Scientist: The target is an Sbal_3080 family lipoprotein from Pseudomonadota.

Target sequence: MRNTPVALIASAIFLSGCTSVQVSQVDKSQHEINHVCIERNPKVAVSDFLTVTEQGFMRHGIATSVHDLPLPASCEYVLNYTAERGWDLKPYLDYAELRLSRNGSTIGTANYRHSGGFALNKWAGTEAKINPVIDQLLTGKAPE

Starting minibinder: SVKEQEAKVKFLTEIQDEVHDLFLEFQKYVLKKDPGPKGLAIVMEVYKMVKAFMKFLNKEIQQ

Predicted complex (target, then binder):
């Protein structure tokens, strides 16, 4: 007589809800990253997103430079990003996506999404939301 | 062009900022006049419209 599957899915529903971070970490054993060229995205209205992102890489010892297309031929490591603000009584960071590539091949990705509901961290600043995302992308660990 | 994209995003973002400020003034006005259930209901209906309009503008920014 075969055991009935346990309803593990139901337990997860109660504890997940406000924020989703999905990261495919960079494998640093295969990539030495000293400089990242960031392709400017003029569609991003989150005014401090680029500065916060650069500071996040700088915390990991990675220099950055920001470029419009076309990128310099010297850009081995490229970051592409998007971010969207939402509005719920005041602006907040609703969604962000980071994609790091080497010579055109993706080597790491990170997605941030505020999943709704009431949460005091909904209106947390860009730095508070994105620093852990960058840490996970580059090391696989959120800061404590 | 990149310059045209930047001008569009700037304009639409400025519109979002102005609508936000107008909503705050509207909310203050209504709740000052009627802080009870009727005033709250009016503010909530406008809040829903502002939220939807902000989403519309976000889509325009991304085009």
């Amino acid at each position: 007589m075969r055991n009935t599957p346990v309803a593990l899915i139901a337990s997860a529903i109660f504890l997940s809800g406000c924020t989703s971070v999905q990261v495919s970490q960079v494998d640093k054993s295969q990539h030495e990253i000293n400089h990242v060229c960031i392709e400017r995205n003029p569609k991003v209205a989150v005014s401090d997103f680029l500065t916060v992102t650069e500071q996040g890489f700088m915390r990991h010892g990675i220099a950055t430079s920001v470029h419009d297309l076309p990128l310099p031929a010297s850009c081995e490591y490229v970051l592409n990003y998007t971010a969207e603000r939402g509005w719920d009584l005041k602006p907040y960071l609703d969604y962000a996506e980071l994609r790091l590539s080497r010579n055109g091949s993706t080597i790491g990705t990170a997605n941030y999404r505020h999943s709704g509901g009431f949460a005091l961290n909904k209106w947390a600043g860009t730095e508070a939301k994105i620093n852990p995302v960058i840490d996970q992308l580059l090391t696989g660990k959120a800061p404590e | 062009s990149v310059k045209e994209q930047e001008a569009k995003v700037k304009f639409l973002t400025e519109i979002q900022d102005e609508v936000h400020d107008l909503f705050l003034e509207f909310q203050k006005y209504v709740l000052k006049k009627d802080p009870g259930p009727k005033g709250l209901a009016i503010v909530m209906e406008v809040y829903k419209m502002v939220k939807a309009f902000m989403k519309f503008l976000n889509k325009e920014i991304q085009q």

All structures and binding outcomes here are computed predictions, not laboratory measurements.

The first candidate carries Val9→Ala and His20→Asn. What do these binder mutations do?

Colleague: Val9 grazes the target's Pro42 and Lys43, while His20 hydrogen-bonds to Trp87 and the Leu89 backbone and rests against Lys90. Computed binding stays level, so the starting design remains the parent sequence. Ala9 sits against Lys43, and Asn20 keeps only the bond to Trp87. Some of histidine's contacts may be dispensable, though the mutations could also offset each other.

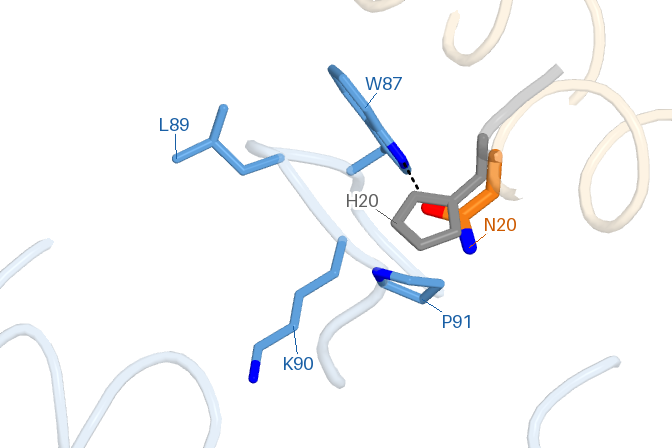
His20→Asn, with the old side chain gray, the new one orange, and target residues Trp87, Leu89, Lys90 and Pro91 blue. Here and below, any dashes link polar atoms that lie close in one sampled model; the description keeps to bonds found in a majority of the models.

Scientist: What about Val9→Leu alone, at that light contact with the target's Pro42 and Lys43?

Colleague: The modelled interface deteriorates sharply, and no reliable bound arrangement emerges. There are no new contacts to interpret, but leucine reaches farther than valine and may crowd this target loop.

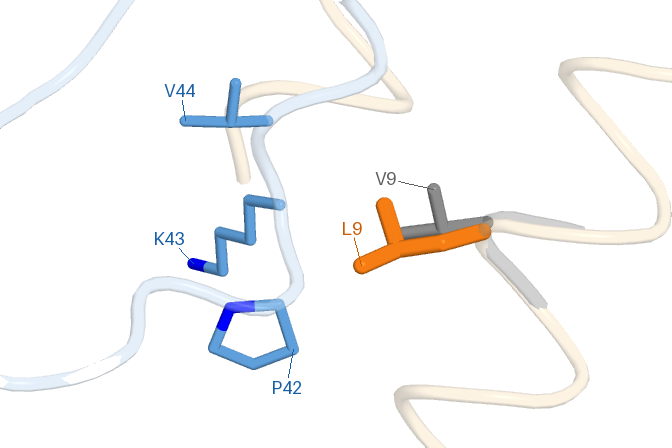
Val9→Leu laid onto the parent's pose, beside target residues Pro42, Lys43 and Val44.

Scientist: How does Thr13→Ile fare together with Asn58→Asp?

Colleague: Thr13 brushes the target's Ala45 and Arg85, and Asn58, on the binder's second helix, hydrogen-bonds to the Arg85 backbone. The pair is predicted to impair binding. Ile13 settles against Ala45, but Asp58 only skims Arg85 and Gly86. Aspartate lacks asparagine's hydrogen-bond donor, which could explain the lost backbone bond, although neither mutation is tested alone.

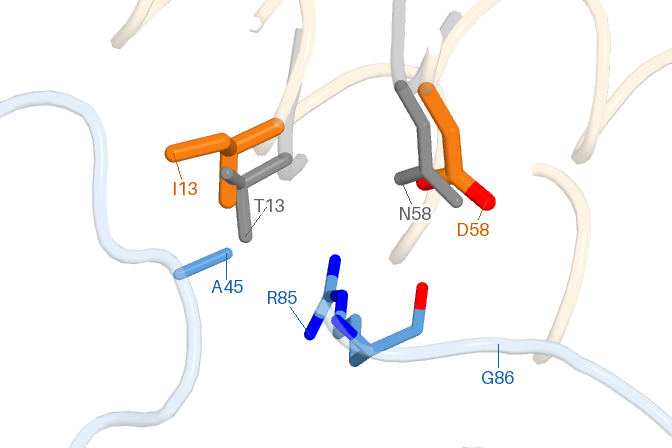
Thr13→Ile and Asn58→Asp with target residues Ala45, Arg85 and Gly86.

Scientist: And His20→Val, where histidine bonds to the target's Trp87 and Leu89?

Colleague: Computed binding goes down steeply, leaving the binder without a dependable placement. Valine's side chain cannot form hydrogen bonds, so it may leave polar groups on the target without a partner.

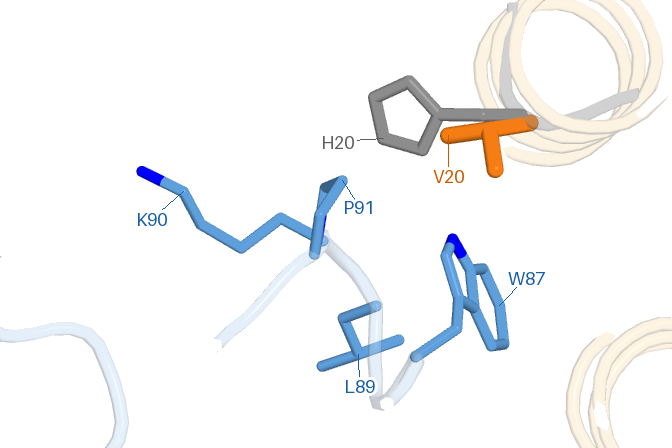
His20→Val overlaid on the parent's pose, near target residues Trp87, Leu89, Lys90 and Pro91.

Scientist: What happens with Ile61→Met, near the end of the second helix?

Colleague: Ile61 makes only glancing contact with the target's Lys43. The mutation is predicted to impair binding severely, and the complex becomes uncertain. So faint a contact does not explain the loss. Perhaps isoleucine's shape helps hold the binder's own helices together.

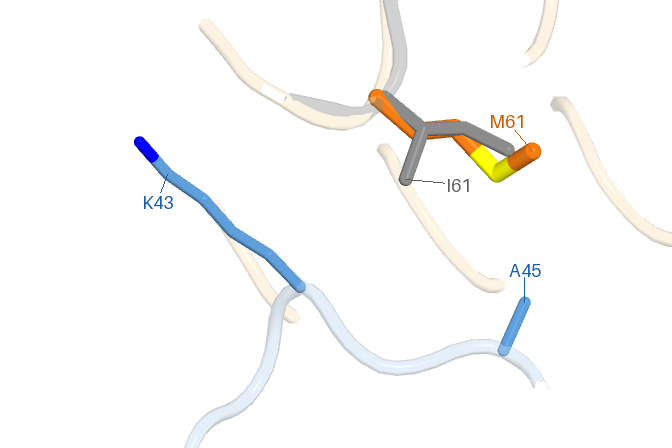
Ile61→Met laid onto the parent's pose, with target residues Lys43 and Ala45.

Scientist: Suppose Lys51→Arg is combined with Gln62→His?

Colleague: Lys51 lies against the target's Trp87. Gln62 touches Glu84 and hydrogen-bonds with Lys43, using the backbone on each side. The modelled interface deteriorates badly, with no trustworthy pose. Arginine keeps the charge but has a broader tip, and histidine is stiffer than glutamine, so either might fit poorly.

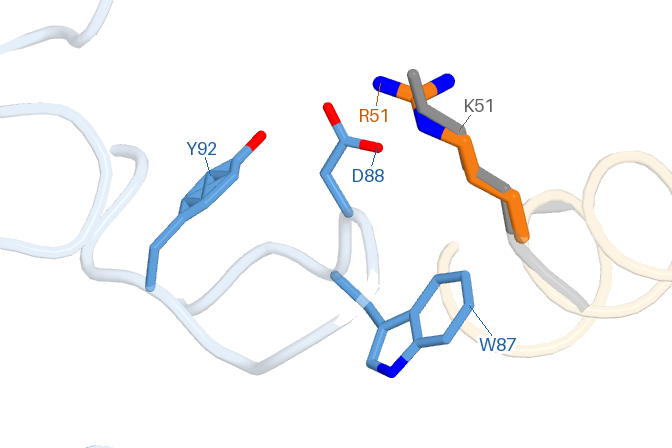
Lys51→Arg overlaid on the parent's pose, with target residues Trp87, Asp88 and Tyr92.

Scientist: The binder's Val50 and Lys51 both lean on the target's Trp87. What do Val50→Trp and Lys51→Tyr do?

Colleague: Computed binding goes down. Trp50 still meets Trp87, but Tyr51 has no lasting target contact. The binder's Gln16 and His20 gain packing against Trp87, while His20 loses its hydrogen bond to it and Phe23 loses touch with it. The added bulk seems to rearrange a pocket that already suits the target's ring.

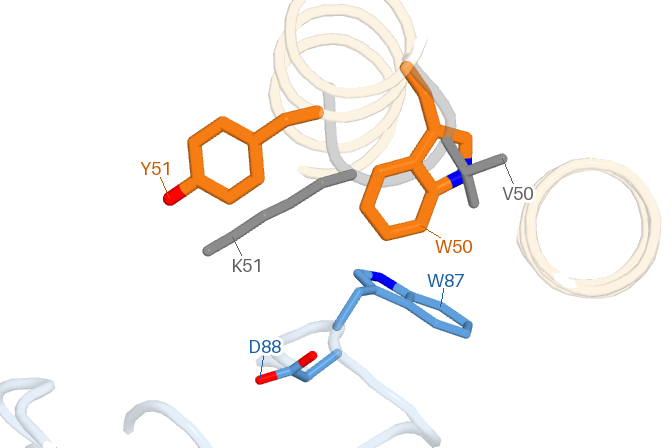
Val50→Trp and Lys51→Tyr beside target residues Trp87 and Asp88.

Scientist: Does reversing a charge with Lys28→Glu change anything?

Colleague: Lys28, on the first helix, has no persistent contact with the target. The modelled interface is essentially unchanged, and the mutation is not kept. Glu28 finds no partner either, which probably explains why its charge matters little.

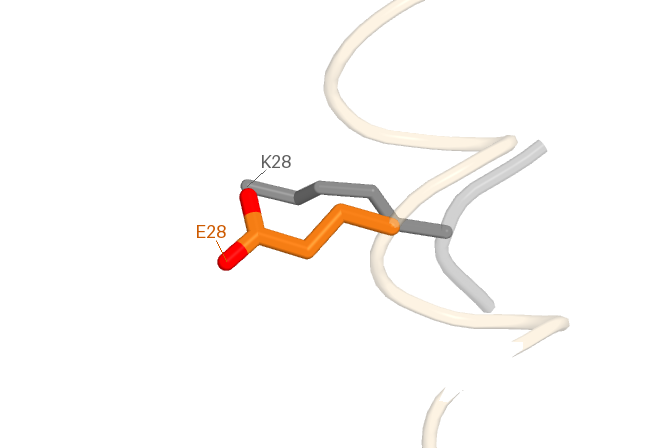
Lys28→Glu, with no target residue close enough to be drawn.

Scientist: How about Val9→Ile with Phe23→Met?

Colleague: Val9 just reaches the target's Pro42 and Lys43, and Phe23 covers Trp87 and Leu89. This candidate is predicted to impair binding. Ile9 presses more fully on Pro42 and Lys43, while Met23 keeps Trp87 but loses Leu89. Some contacts appear elsewhere, but the binder's Tyr47 loses its hydrogen bond to Asp88, and Gln62 its bond to the Lys43 backbone. Either mutation might shift the binder enough to cost more than it gains.

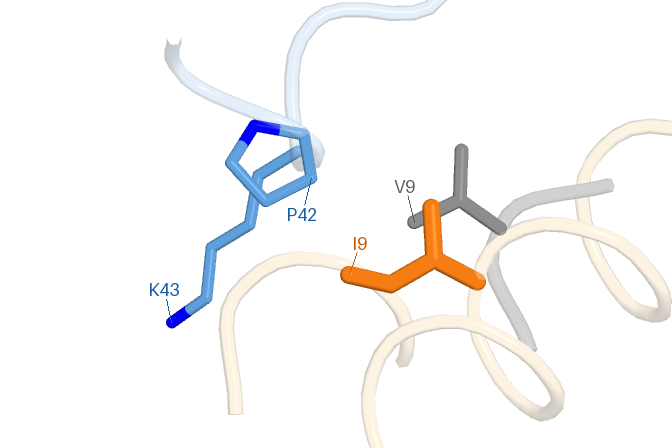
Val9→Ile with target residues Pro42 and Lys43.

Scientist: And Val9→Lys, at the same spot beside the target's Pro42 and Lys43?

Colleague: There is a large drop in computed binding, and the binder cannot be placed reliably. Lysine's length may be hard to accommodate, and its positive charge would sit near the target's Lys43.

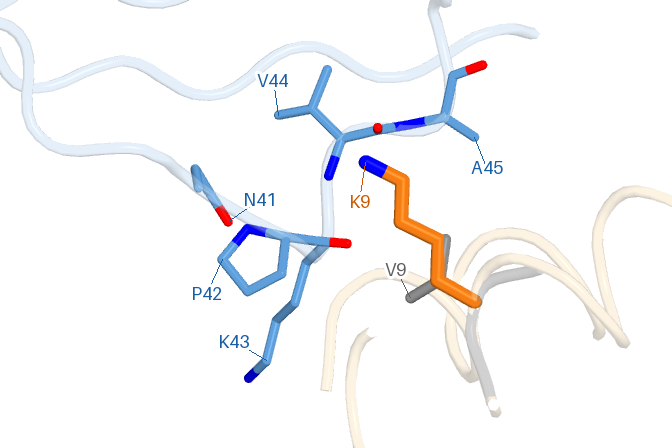
Val9→Lys laid onto the parent's pose, along the target loop from Asn41 to Ala45.

Scientist: What comes of Glu6→His plus Phe23→Arg?

Colleague: Glu6 sits near the target's Asp68, which is also negative, and Phe23 rests on Trp87 and Leu89. The modelled interface deteriorates greatly, with no convincing complex. Placing charged arginine against those hydrophobic side chains is a plausible cause, but the effect of His6 cannot be separated.

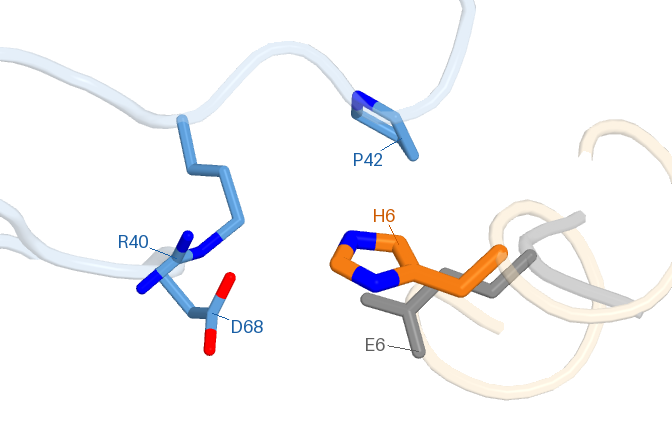
Glu6→His with target residues Arg40, Pro42 and Asp68.

Scientist: What about Val2→Asn with Glu6→Met, at the start of the first helix?

Colleague: Val2 has no stable target contact, and Glu6 has that like-charged neighbour, the target's Asp68. Computed binding goes up, and this candidate becomes the parent sequence. Asn2 touches Pro42 and hydrogen-bonds to Asp68, Met6 lies against Arg40 and Pro42, and the binder's Gln5 now reaches Pro42 too. Relieving repulsion, adding a polar partner and covering the proline ring may all contribute, so the credit belongs to the pair.

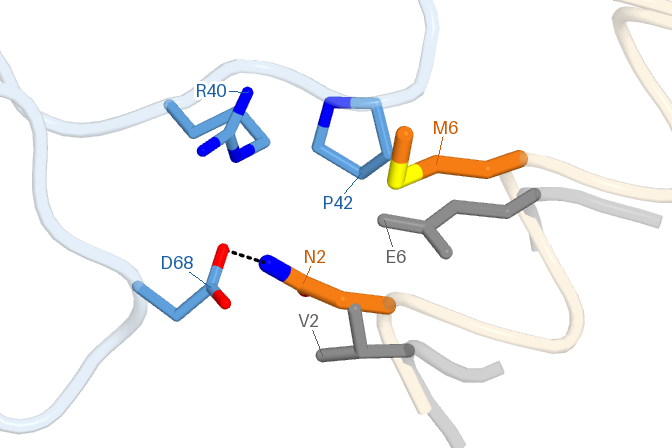
Glu6→Met and Val2→Asn with target residues Arg40, Pro42 and Asp68.

Scientist: On that parent sequence, what do Val9→Ser and Phe23→Asp do?

Colleague: Val9 now nestles against the target's Lys43 and Ala45, and Phe23 still covers Trp87 and Leu89. Together the mutations are predicted to impair binding heavily, and no credible pose remains. Each trades hydrophobic packing for a smaller polar group, and burying aspartate's charge could be especially costly.

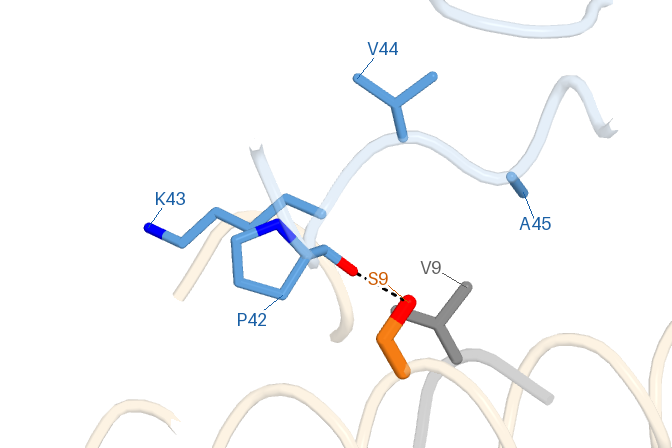
Val9→Ser beside target residues Pro42, Lys43, Val44 and Ala45.

Scientist: And His20→Ser, where histidine bonds to the target's Trp87 and Leu89 backbone and touches Lys90?

Colleague: The modelled interface improves, so Ser20 joins Asn2 and Met6 in the parent sequence. Serine keeps the hydrogen bonds to Trp87 and Leu89 while giving up the Lys90 contact. With asparagine tolerated in a paired candidate and valine strongly disfavored, hydrogen bonding seems to matter more here than bulk. A small hydroxyl may supply it with less crowding.

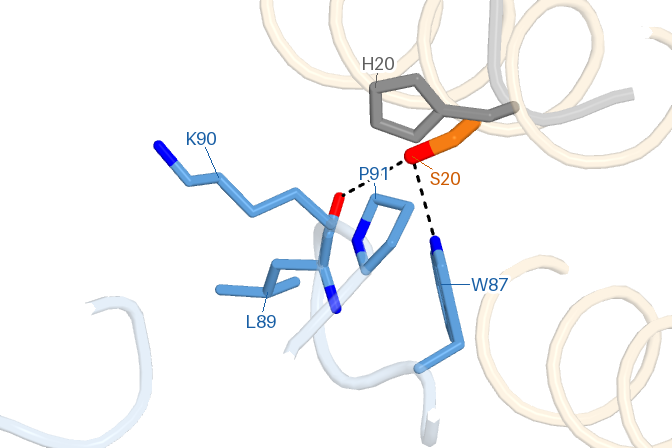
His20→Ser with target residues Trp87, Leu89, Lys90 and Pro91.

Scientist: What does Val50→Thr do, given that valine lies against the target's Trp87?

Colleague: Computed binding holds steady, and the parent sequence keeps valine. Thr50 makes the same contact, probably because threonine has nearly the same size and branched shape.

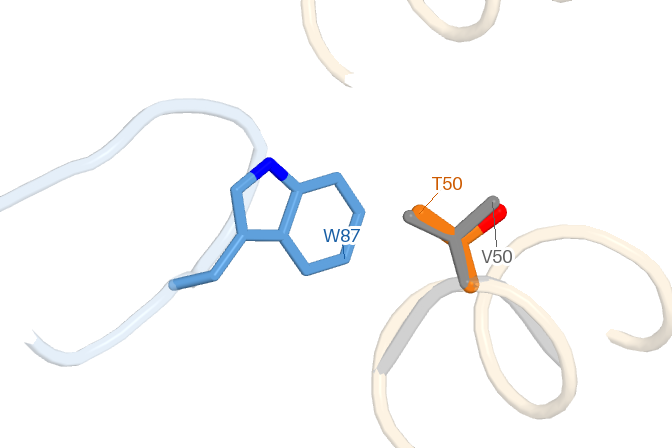
Val50→Thr beside the target's Trp87.

Scientist: How does Val9→Glu fare, where valine meets the target's Lys43 and Ala45?

Colleague: Computed binding goes far down, and the binder's position becomes unclear. Any attraction to Lys43 appears insufficient. Leucine, lysine and glutamate differ in charge but all extend beyond valine, which suggests that space is limited here.

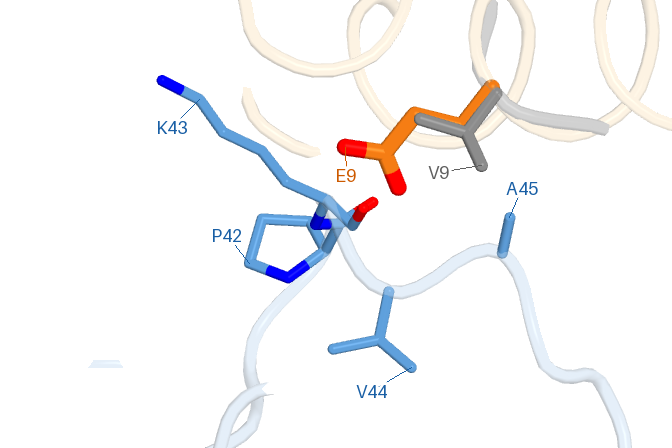
Val9→Glu overlaid on the parent's pose, near target residues Pro42, Lys43, Val44 and Ala45.

Scientist: Suppose Gln5→Val comes with Tyr47→Ile?

Colleague: Gln5 touches the target's Pro42, while Tyr47 spans Trp87, Asp88 and Leu89 and hydrogen-bonds to Asp88. The modelled interface is about as good as before, so neither mutation is carried forward. Val5 keeps Pro42, Ile47 retains only Leu89, and Ser20 loses its bond to the Leu89 backbone. New contacts may compensate: the binder's Lys51 forms a salt bridge with Asp88, and its Thr13 meets Ala45.

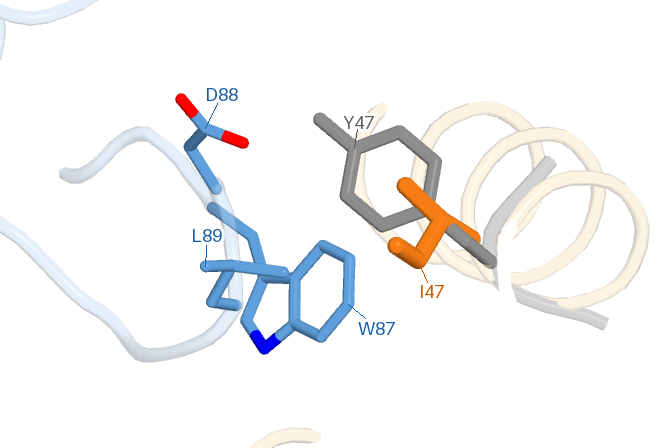
Tyr47→Ile with target residues Trp87, Asp88 and Leu89.

Scientist: What about Leu24→His and Val46→Ala?

Colleague: Leu24 only brushes the target's Leu89, and Val46 has no regular target partner. Predicted binding hardly moves, and the parent sequence stands. His24 rests on Leu89 and hydrogen-bonds to its backbone, Ser20 gains packing against Trp87, and Ala46 stays out of contact. The added contacts bring no clear benefit, for reasons the structure does not reveal.

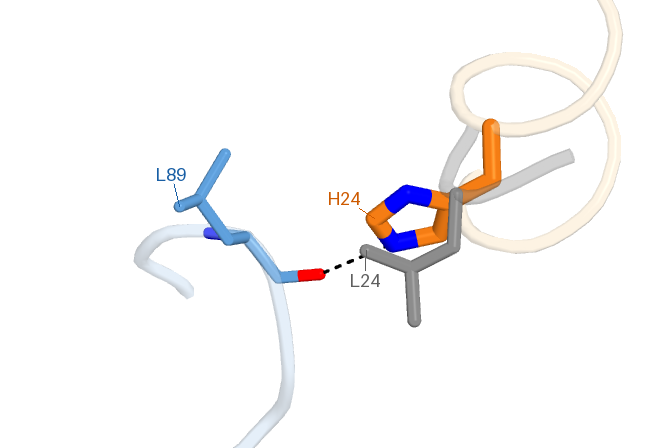
Leu24→His beside the target's Leu89.

Scientist: And Asp17→Asn, where aspartate forms a salt bridge with the target's Arg85?

Colleague: Computed binding is much the same, and Asp17 stays. Asn17 hydrogen-bonds to Arg85, suggesting that a neutral polar partner can serve about as well as a charged one.

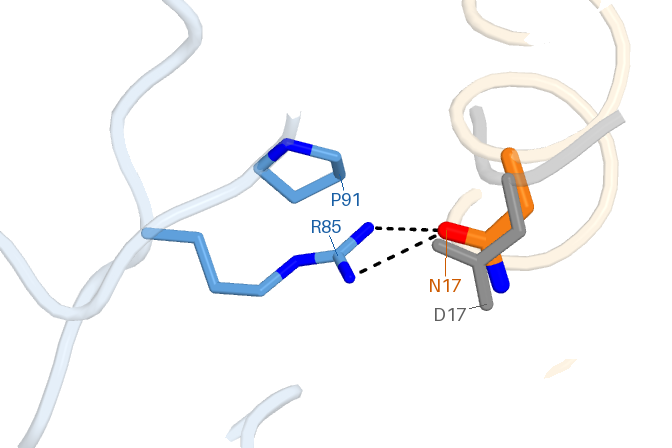
Asp17→Asn with target residues Arg85 and Pro91.

Scientist: Which sequence comes out best overall?

Colleague: The one carrying Val2→Asn, Glu6→Met and His20→Ser. Its predicted binding is far better than the starting design's, and its interface is modelled with confidence.

Final sequence: SNKEQMAKVKFLTEIQDEVSDLFLEFQKYVLKKDPGPKGLAIVMEVYKMVKAFMKFLNKEIQQ

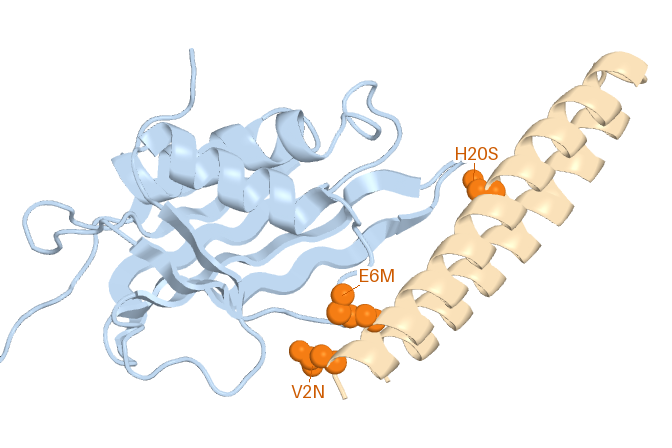
The whole final complex, with the target pale blue, the binder pale orange, and side chains that differ from the start as orange spheres.

Scientist: So what does this target want from a binder?

Colleague: The predictions favor a close fit around the target's Trp87, supplied by the binder's Phe23, Tyr47, Val50, Lys51 and Met54. Threonine is tolerated at 50, as is isoleucine at 47 alongside Val5. Binder position 20 does best with a small hydrogen-bonding side chain that reaches Trp87 and the Leu89 backbone. The target's Arg85 takes polar partners: Gln16, aspartate or asparagine at 17, and Asn58 at its backbone.

Around the target's Arg40, Pro42 and Asp68, they favor a hydrogen-bonding residue at binder position 2 together with an uncharged, hydrophobic one at 6. Position 9 suits a compact side chain such as valine against the target's Lys43 and Ala45, while the binder's Gln62 hydrogen-bonds with Lys43.

The clearest things to avoid are long side chains at 9, valine at 20 and methionine at 61, each of which sharply lowers computed binding by itself. Paired mutations also argue, less conclusively, against charge at 23, large aromatics at 50 and 51, aspartate at 58, and arginine at 51 combined with histidine at 62.